Modelled mutations in a nanobody against a DUF1905 domain-containing protein

The target is a DUF1905 domain-containing protein from Saccharomonospora, and the binder is a nanobody. Both are numbered sequentially along the chains shown here, so nanobody positions may differ from standard antibody schemes.

Target sequence: MITEFDARLWVWDPERRDSWMFATLPEDLAEDIRALAGPRRGFGSSRVRVGIGATRWSTSVFPDRTRGYLLPVKRAVRRAEGLRPGDVATVSLELLEL

Starting nanobody, the first template: QVQLVESGGGSVQAGGSLRLSCAASGSVSSIDDMGWYRQAPGKQRELVAAIYSTGFTNYADFVKGRFTISRDNAKNTVYLQMNSLKPEDTAVYYCKAARISRRNPGIIYDYWGQGTQVTVSS

The predicted pose of the binder on its target:
Amino acid sequence: MITEFDARLWVWDPERRDSWMFATLPEDLAEDIRALAGPRRGFGSSRVRVGIGATRWSTSVFPDRTRGYLLPVKRAVRRAEGLRPGDVATVSLELLEL
Amino acid sequence: QVQLVESGGGSVQAGGSLRLSCAASGSVSSIDDMGWYRQAPGKQRELVAAIYSTGFTNYADFVKGRFTISRDNAKNTVYLQMNSLKPEDTAVYYCKAARISRRNPGIIYDYWGQGTQVTVSS
Repeated sequence: MITEFDARLWVWDPERRDSWMFATLPEDLAEDIRALAGPRRGFGSSRVRVGIGATRWSTSVFPDRTRGYLLPVKRAVRRAEGLRPGDVATVSLELLEL
Repeated sequence: QVQLVESGGGSVQAGGSLRLSCAASGSVSSIDDMGWYRQAPGKQRELVAAIYSTGFTNYADFVKGRFTISRDNAKNTVYLQMNSLKPEDTAVYYCKAARISRRNPGIIYDYWGQGTQVTVSS
């Protein structure tokens, strides 16, 4: 399944330079991820292939009690695409279920 | 191939604190996420807290700010600081580690500890 969505980017701890940046997945996509995962292994994370701008990479999305599912954006991607907290990015996301 | 050993459990009065530790050993190079579950008598095992490889944390609703999960990657150890303990926190607490296969990303390997008893008396 490949989905595209716009997401506002944010940082976990804005007072730390090494803090991770995240995109929050839309709730309908978060529900689809929960439904497609079946009996959960791990801590509810799912592997995904992600695209922002020209950059493609693989990572995991993580469940969050209040936000649904979070997509971490690595420092290398952040730098390659010039992403700053508060920016809206178009994200393509594919679940890697095999 | 990965073994988890919990410690720090015991008995305390309501309002007290305990700190649980879980050390991972064996083939630990690829552990992604770690966390704690608990199981009270007659109940299903439930998530308490998780800490992901990024440092991001997730807590069950019943925690309500009373517990803090942390991780020392150099020691492959996860901790659960439990404050303001209540009798309903009485359970066996299990450490869990998860490794996500890089070769086949849909495959997740779970490793469980043997559990440590936490008893909170009123």

Every structure and every verdict on binding below is a computed prediction that rests on a modelled interface, not a measurement.

The first variant carries I100V, a mutation in CDR3 of the nanobody. Predicted binding is improved, and V100 becomes part of the template. I100 lies against the target's R47, and V100 keeps that contact with a slightly smaller nonpolar side chain. Around it, the backbone of P105 gains a hydrogen bond to R47 and I108 now packs there too. The smaller side chain may let the loop settle closer to R47.

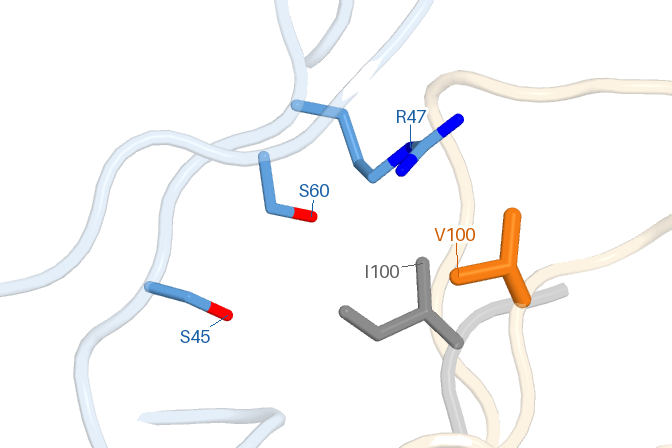
I100V in CDR3, with the old side chain in gray, the new one in orange and target residues S45, R47 and S60 in blue. Only one of the repeated predictions is pictured each time, with dashes for its possible hydrogen bonds; the description keeps to bonds found in a majority of the models.

The next variant, D33V/Y52V/A98L, changes CDR1, CDR2 and CDR3 together. It is strongly disfavored by the calculation, so the template stays as it was. In the template all three residues pack on the target's F43, and the side chain of Y52 also hydrogen bonds to the F43 backbone and reaches F62. The model cannot place the variant reliably, so its new contacts cannot be read. Valine at 52 has neither an aromatic ring nor a polar group, which may contribute, but the three mutations cannot be separated.

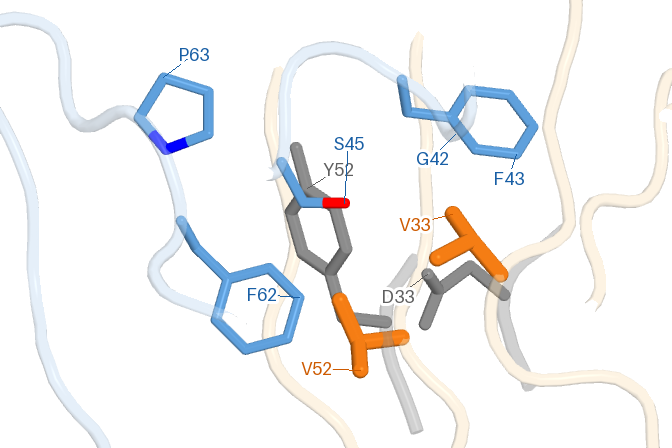
D33V and Y52V, laid onto the template's pose, near target residues G42, F43, S45, F62 and P63.

T54F/I107R pairs a CDR2 mutation with one in CDR3. The variant is favored by the calculation, and both mutations enter the template. T54 packs on the target's W20 and P72, and its backbone hydrogen bonds to W20. F54 keeps all of this and adds F62, a plausible benefit of a large aromatic side chain among nonpolar neighbors. I107 had no lasting contact, whereas the backbone of R107 hydrogen bonds to the target's E97. I108 also gains packing on R41, while Y52 loses its hydrogen bond to F43. The pair shares the credit.

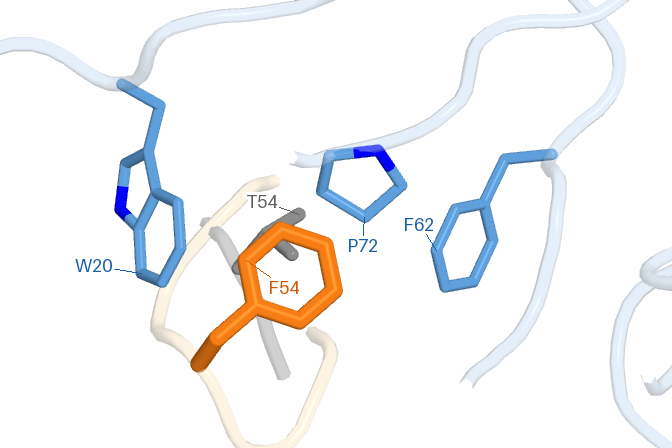
T54F in CDR2, beside target residues W20, F62 and P72.

D110P replaces an acidic residue near the end of CDR3. Predicted binding is reduced, and D110 stays in the template. The D110 side chain packs on the target's R41 and hydrogen bonds to the backbone of G42. P110 still packs on R41 but loses the hydrogen bond. New side-chain hydrogen bonds from Y52 to the F43 backbone and from K96 to the R40 backbone do not make up for it in the prediction. The likely reason is that proline's side chain has neither the charge to suit R41 nor a polar group.

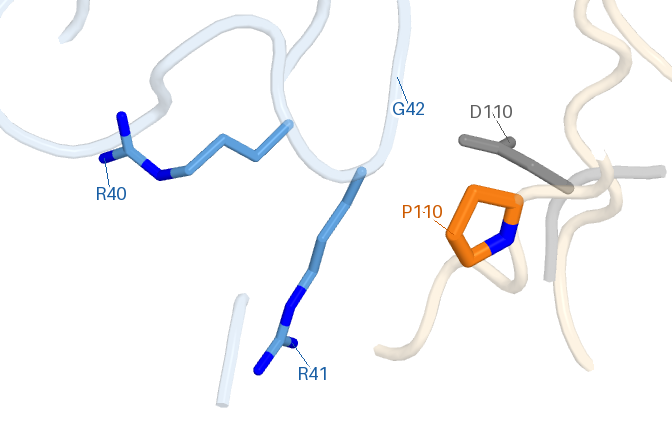
D110P in CDR3, beside target residues R40, R41 and G42.

F56E puts a charged residue in the middle of CDR2. It is expected to hurt binding badly, and the template keeps F56. That phenylalanine packs on the target's W12 and F22. With E56 the model gives no trustworthy placement of the nanobody, so no replacement contacts can be described. A negative charge is probably a poor substitute for an aromatic ring between two aromatic residues.

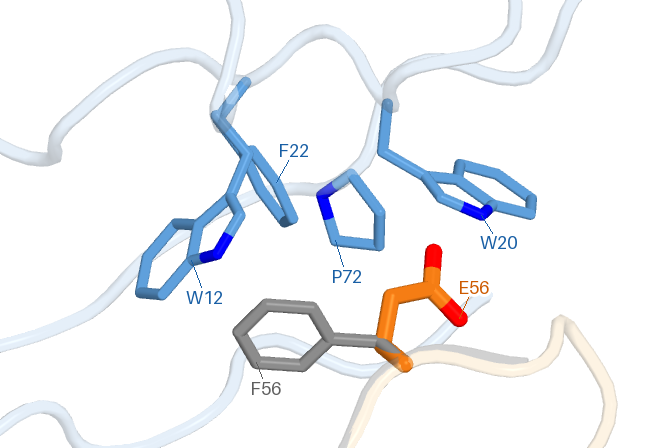
F56E in CDR2, laid onto the template's pose, near target residues W12, W20, F22 and P72.

G106F exchanges the smallest side chain for a large aromatic one in CDR3. Predicted binding is reduced, and the template does not change. G106 makes only slight contact with the target's R47, L96 and E97. F106 packs on A37 and L95 instead, yet the salt bridge between the nanobody's D61 and the target's R65 disappears. The new side chain finds nonpolar partners, but its bulk may disturb better contacts elsewhere.

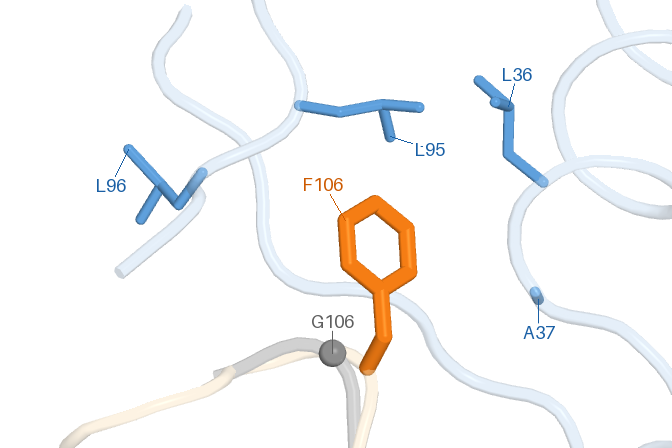
G106F in CDR3, with the old nanobody laid onto the new pose, beside target residues L36, A37, L95 and L96.

D33G removes the side chain at a CDR1 position. The calculation disfavors it strongly, and D33 remains in the template. D33 packs on the target's F43; glycine has no side chain with which to do so, and the modelled complex is no longer dependable. Because this is a single mutation, the predicted loss can be assigned to position 33. Losing both the side chain and its charge is a reasonable explanation, though the calculation does not separate the two.

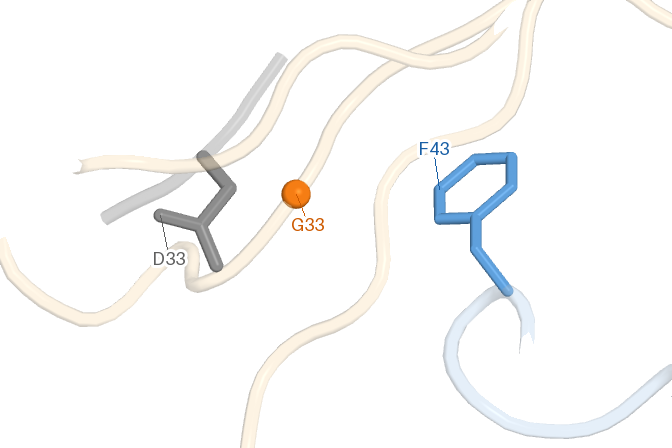
D33G in CDR1, beside target residue F43.

D33F/I108Q places an aromatic residue in CDR1 and a polar one in CDR3. The variant is expected to bind far worse, so neither mutation is kept. In the template D33 packs on the target's F43, while I108 packs on R41 and R47. The model has no reliable placement for the pair. F33 is larger than aspartate and uncharged, and Q108 is more polar than isoleucine; either change could be harmful, and this variant cannot say which matters more.

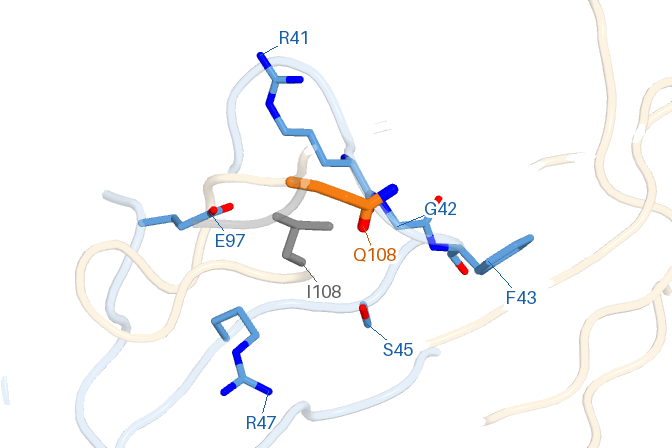
I108Q in CDR3, laid onto the template's pose, near target residues R41, G42, F43, S45, R47 and E97.

D110N returns to the end of CDR3 with a side chain of nearly the same size but no charge. Predicted binding is reduced, and the template still carries D110. N110 keeps the side-chain hydrogen bond to the backbone of the target's G42 but no longer packs on R41. Y52 regains its hydrogen bond to the F43 backbone, while F56 loses contact with F22. Like D110P, this mutation removes the negative charge beside R41, which may be what the two variants have in common.

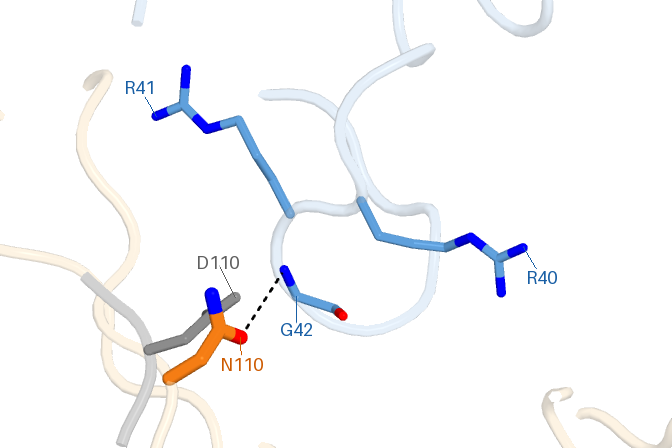
D110N in CDR3, beside target residues R40, R41 and G42.

F54L/A98S/R107D combines one CDR2 mutation with two in CDR3. It is disfavored by the calculation, and the template is unchanged. L54 still packs on the target's W20, F62 and P72 but loses the backbone hydrogen bond to W20. S98 stays against F43. D107 gives up the backbone hydrogen bond to E97 and only grazes R41, while P105 and I108 lose contacts with R47. An acidic side chain near E97 may be unwelcome, but no single mutation can be blamed.

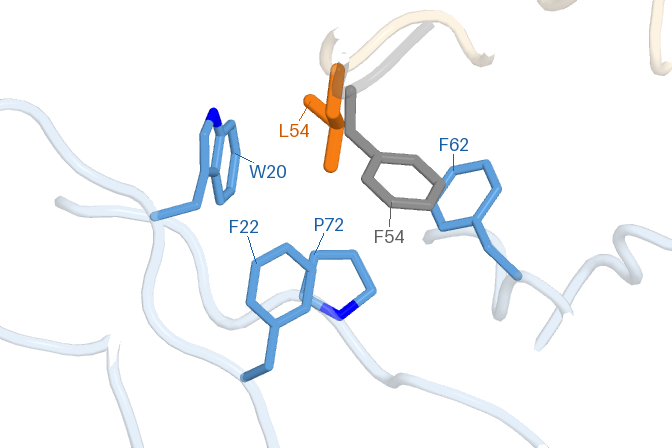
F54L in CDR2, with the old nanobody laid onto the new pose, beside target residues W20, F22, F62 and P72.

F54N tests a small polar side chain in CDR2. Predicted binding is reduced, and F54 is retained. The backbone hydrogen bond to the target's W20 survives, as does packing on W20, but contact with F62 and P72 is lost. Y52 gains a hydrogen bond to the F43 backbone without rescuing the variant. Asparagine is probably too small and polar to replace phenylalanine here.

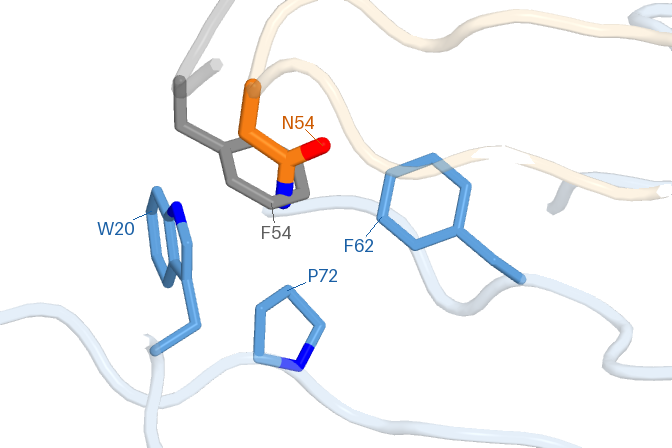
F54N in CDR2, beside target residues W20, F62 and P72.

Y52A/G106V trims a CDR2 side chain and enlarges one in CDR3. The variant is expected to hurt binding severely, and the template stays put. Y52 packs on the target's F43 and F62, whereas G106 makes only light contact with R47, L96 and E97. No dependable pose remains to compare. Loss of the large tyrosine side chain is a plausible cause, but V106 may also contribute.

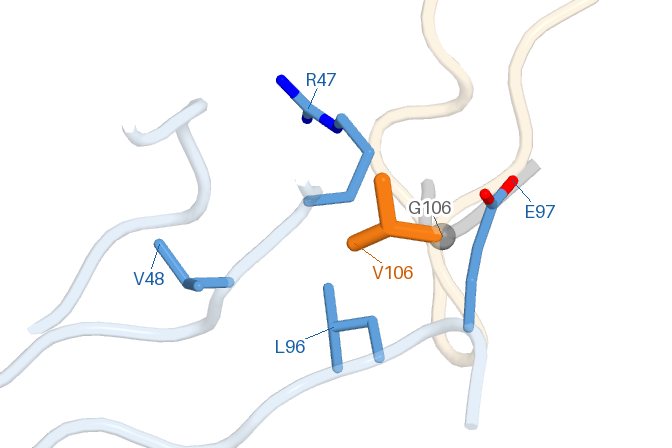
G106V in CDR3, laid onto the template's pose, near target residues R47, V48, L96 and E97.

G35I adds a branched nonpolar side chain in CDR1. Predicted binding is greatly reduced, and the template keeps G35. That glycine has only a marginal contact with the target's F43, and the model does not settle on a position for the variant. The listed contacts do not explain so large a loss.

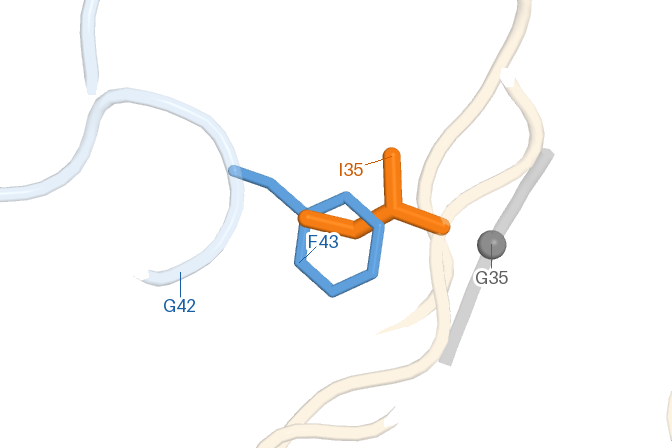
G35I in CDR1, laid onto the template's pose, near target residues G42 and F43.

F54H/V100I/R107L changes CDR2 once and CDR3 twice, with V100I restoring the original residue at that position. The calculation disfavors the variant, so none of the three is adopted. H54 packs on the target's W20 and F62 but loses P72 and the backbone hydrogen bond to W20. I100 still packs on R47, and L107 has no lasting contact in place of the backbone hydrogen bond to E97. Histidine is more polar than phenylalanine, which may suit these nonpolar neighbors less well, but the effects remain combined.

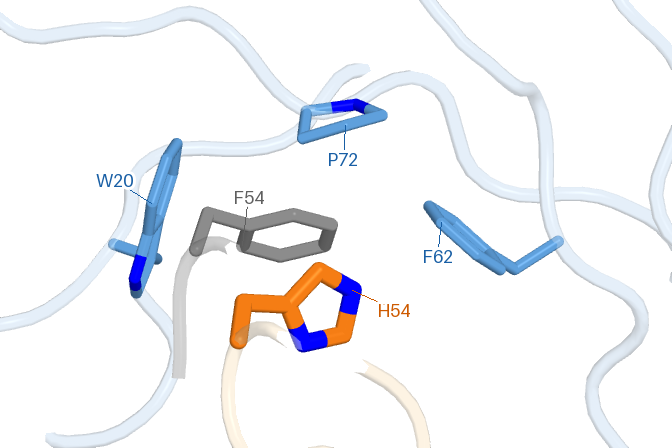
F54H in CDR2, beside target residues W20, F62 and P72.

Y52H swaps one ring for another in CDR2. It is expected to hurt binding badly, and Y52 stays in the template. Y52 packs on the target's F43 and F62, and with H52 the model loses its confidence in how the two proteins meet. Having an aromatic ring is evidently not enough in this prediction; histidine's smaller size and greater polarity may be the problem.

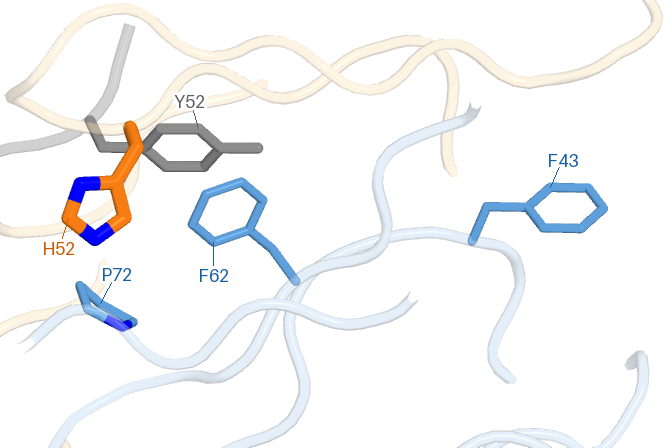
Y52H in CDR2, beside target residues F43, F62 and P72.

T57P/A98D/R107L joins a CDR2 mutation to two in CDR3. Predicted binding is improved, and all three mutations are carried into the template. P57 packs on the target's W20, where T57 had no steady contact, and F56 now reaches W20 as well. D98 packs on G42 as well as F43. L107 only brushes R41 and L98, giving up the backbone hydrogen bond to E97, and Y52 loses its packing on F43. Extra nonpolar contact at W20 may help, but the benefit belongs to the group.

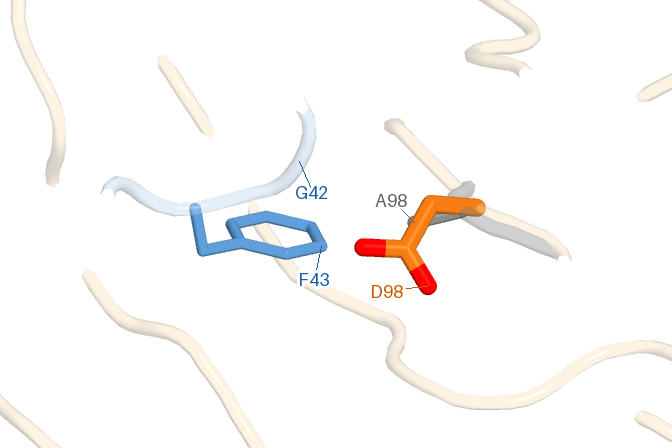
A98D in CDR3, beside target residues G42 and F43.

F54M/D98N alters one residue in CDR2 and one in CDR3. Predicted binding is reduced, and the template keeps F54 and D98. M54 still packs on the target's W20, F62 and P72 but loses F22 and the backbone hydrogen bond to W20. N98 touches F43 but not G42. Elsewhere L47 leaves F43, F56 leaves W20, and the K96 side chain moves its hydrogen bond from the G42 backbone to that of R40. I108 gains contacts with R41 and G42. Methionine is nonpolar but not aromatic, which may matter; the share due to N98 is unknown.

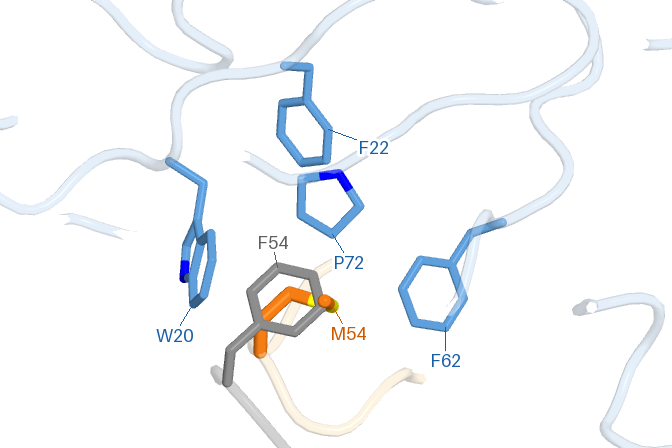
F54M in CDR2, beside target residues W20, F22, F62 and P72.

G35F/G106A enlarges two glycines, one in CDR1 and one in CDR3. Predicted binding is essentially unchanged, so the template is not replaced. The whole pose shifts: F35 packs on the target's G42, A106 on L96, L47 on G42 and N58 on F43. In exchange D33 and Y37 leave F43, and K96 loses its hydrogen bond to the G42 backbone. Gains and losses may roughly cancel.

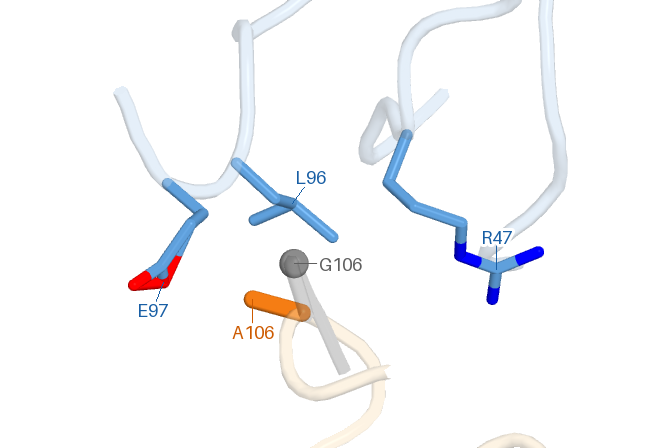
G106A in CDR3, beside target residues R47, L96 and E97.

F56Y keeps the aromatic ring in CDR2 and adds a hydroxyl group. The variant is favored by the calculation and becomes the template. F56 packs on the target's W12, W20 and F22; Y56 stays on W12, packs on D64 and L70, and hydrogen bonds to D64. Nearby, the Y52 side chain hydrogen bonds to the P63 backbone, and N58 packs on D64 and hydrogen bonds to the R65 backbone. F54 loses P72 and its backbone hydrogen bond to W20. Tyrosine's added polarity probably suits D64 while its ring still serves W12.

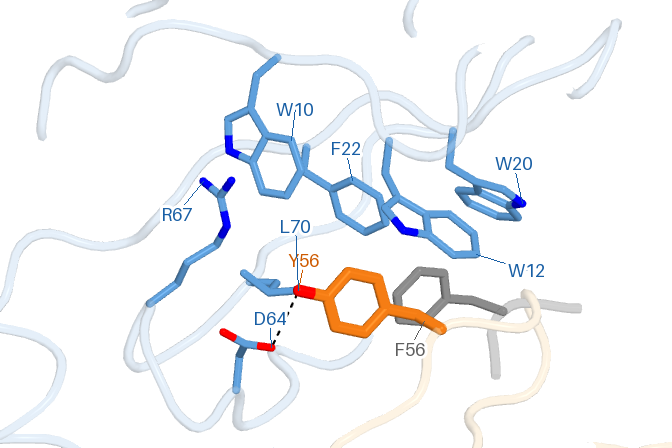
F56Y in CDR2, beside target residues W10, W12, W20, F22, D64, R67 and L70.

This F56Y variant is the overall best design, with predicted binding far better than that of the starting nanobody. It differs from the start by T54F, F56Y, T57P, A98D, I100V and I107L.

Final nanobody: QVQLVESGGGSVQAGGSLRLSCAASGSVSSIDDMGWYRQAPGKQRELVAAIYSFGYPNYADFVKGRFTISRDNAKNTVYLQMNSLKPEDTAVYYCKADRVSRRNPGLIYDYWGQGTQVTVSS

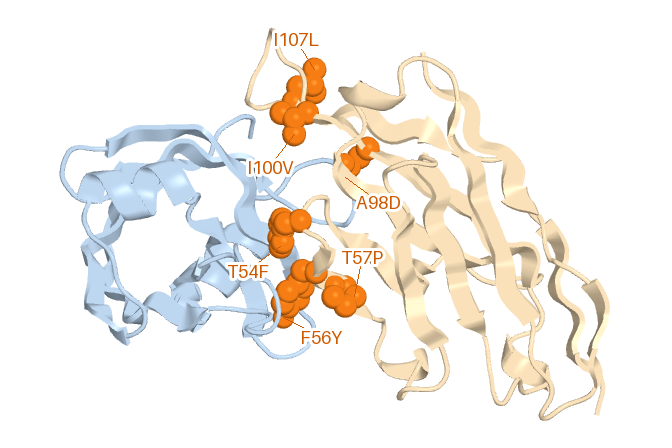
The whole final complex, with the target in pale blue, the nanobody in pale orange and the side chains that differ from the start as orange spheres.

What the predictions favor is a nanobody that surrounds the target's F43, fills the nonpolar surface beside it and places acids next to its arginines. Around F43, aspartate at 33 and tyrosine at 52 look hard to replace. Every substitution tried at either position is strongly disfavored, although only D33G and Y52H were tested alone.

At 54, the predictions favor a large aromatic side chain against W20, F22 and F62. Leucine, asparagine, histidine and methionine all appear in weaker variants, with only asparagine isolated. At 56, an aromatic ring is needed near W12, and tyrosine's hydroxyl group adds a polar partner for D64; a negative charge there is strongly disfavored. Proline at 57 looks promising beside W20 but was tested only within a group.

Aspartate at 110 suits R41 and the G42 backbone, and both single replacements are predicted to weaken binding. The final model also pairs D61 with R65 in a salt bridge. At 100, a modest nonpolar side chain suits R47, with valine favored over isoleucine when tested alone. Aspartate at 98 belongs to a favored combination, so its own contribution remains uncertain, as does that of leucine at 107.

The predictions advise against isoleucine at 35 and phenylalanine at 106. Larger side chains are not ruled out at these glycines, since G35F with G106A leaves predicted binding unchanged. More broadly, a new contact is not enough if it costs established ones: several weaker variants gain hydrogen bonds or packing and are still expected to bind less well.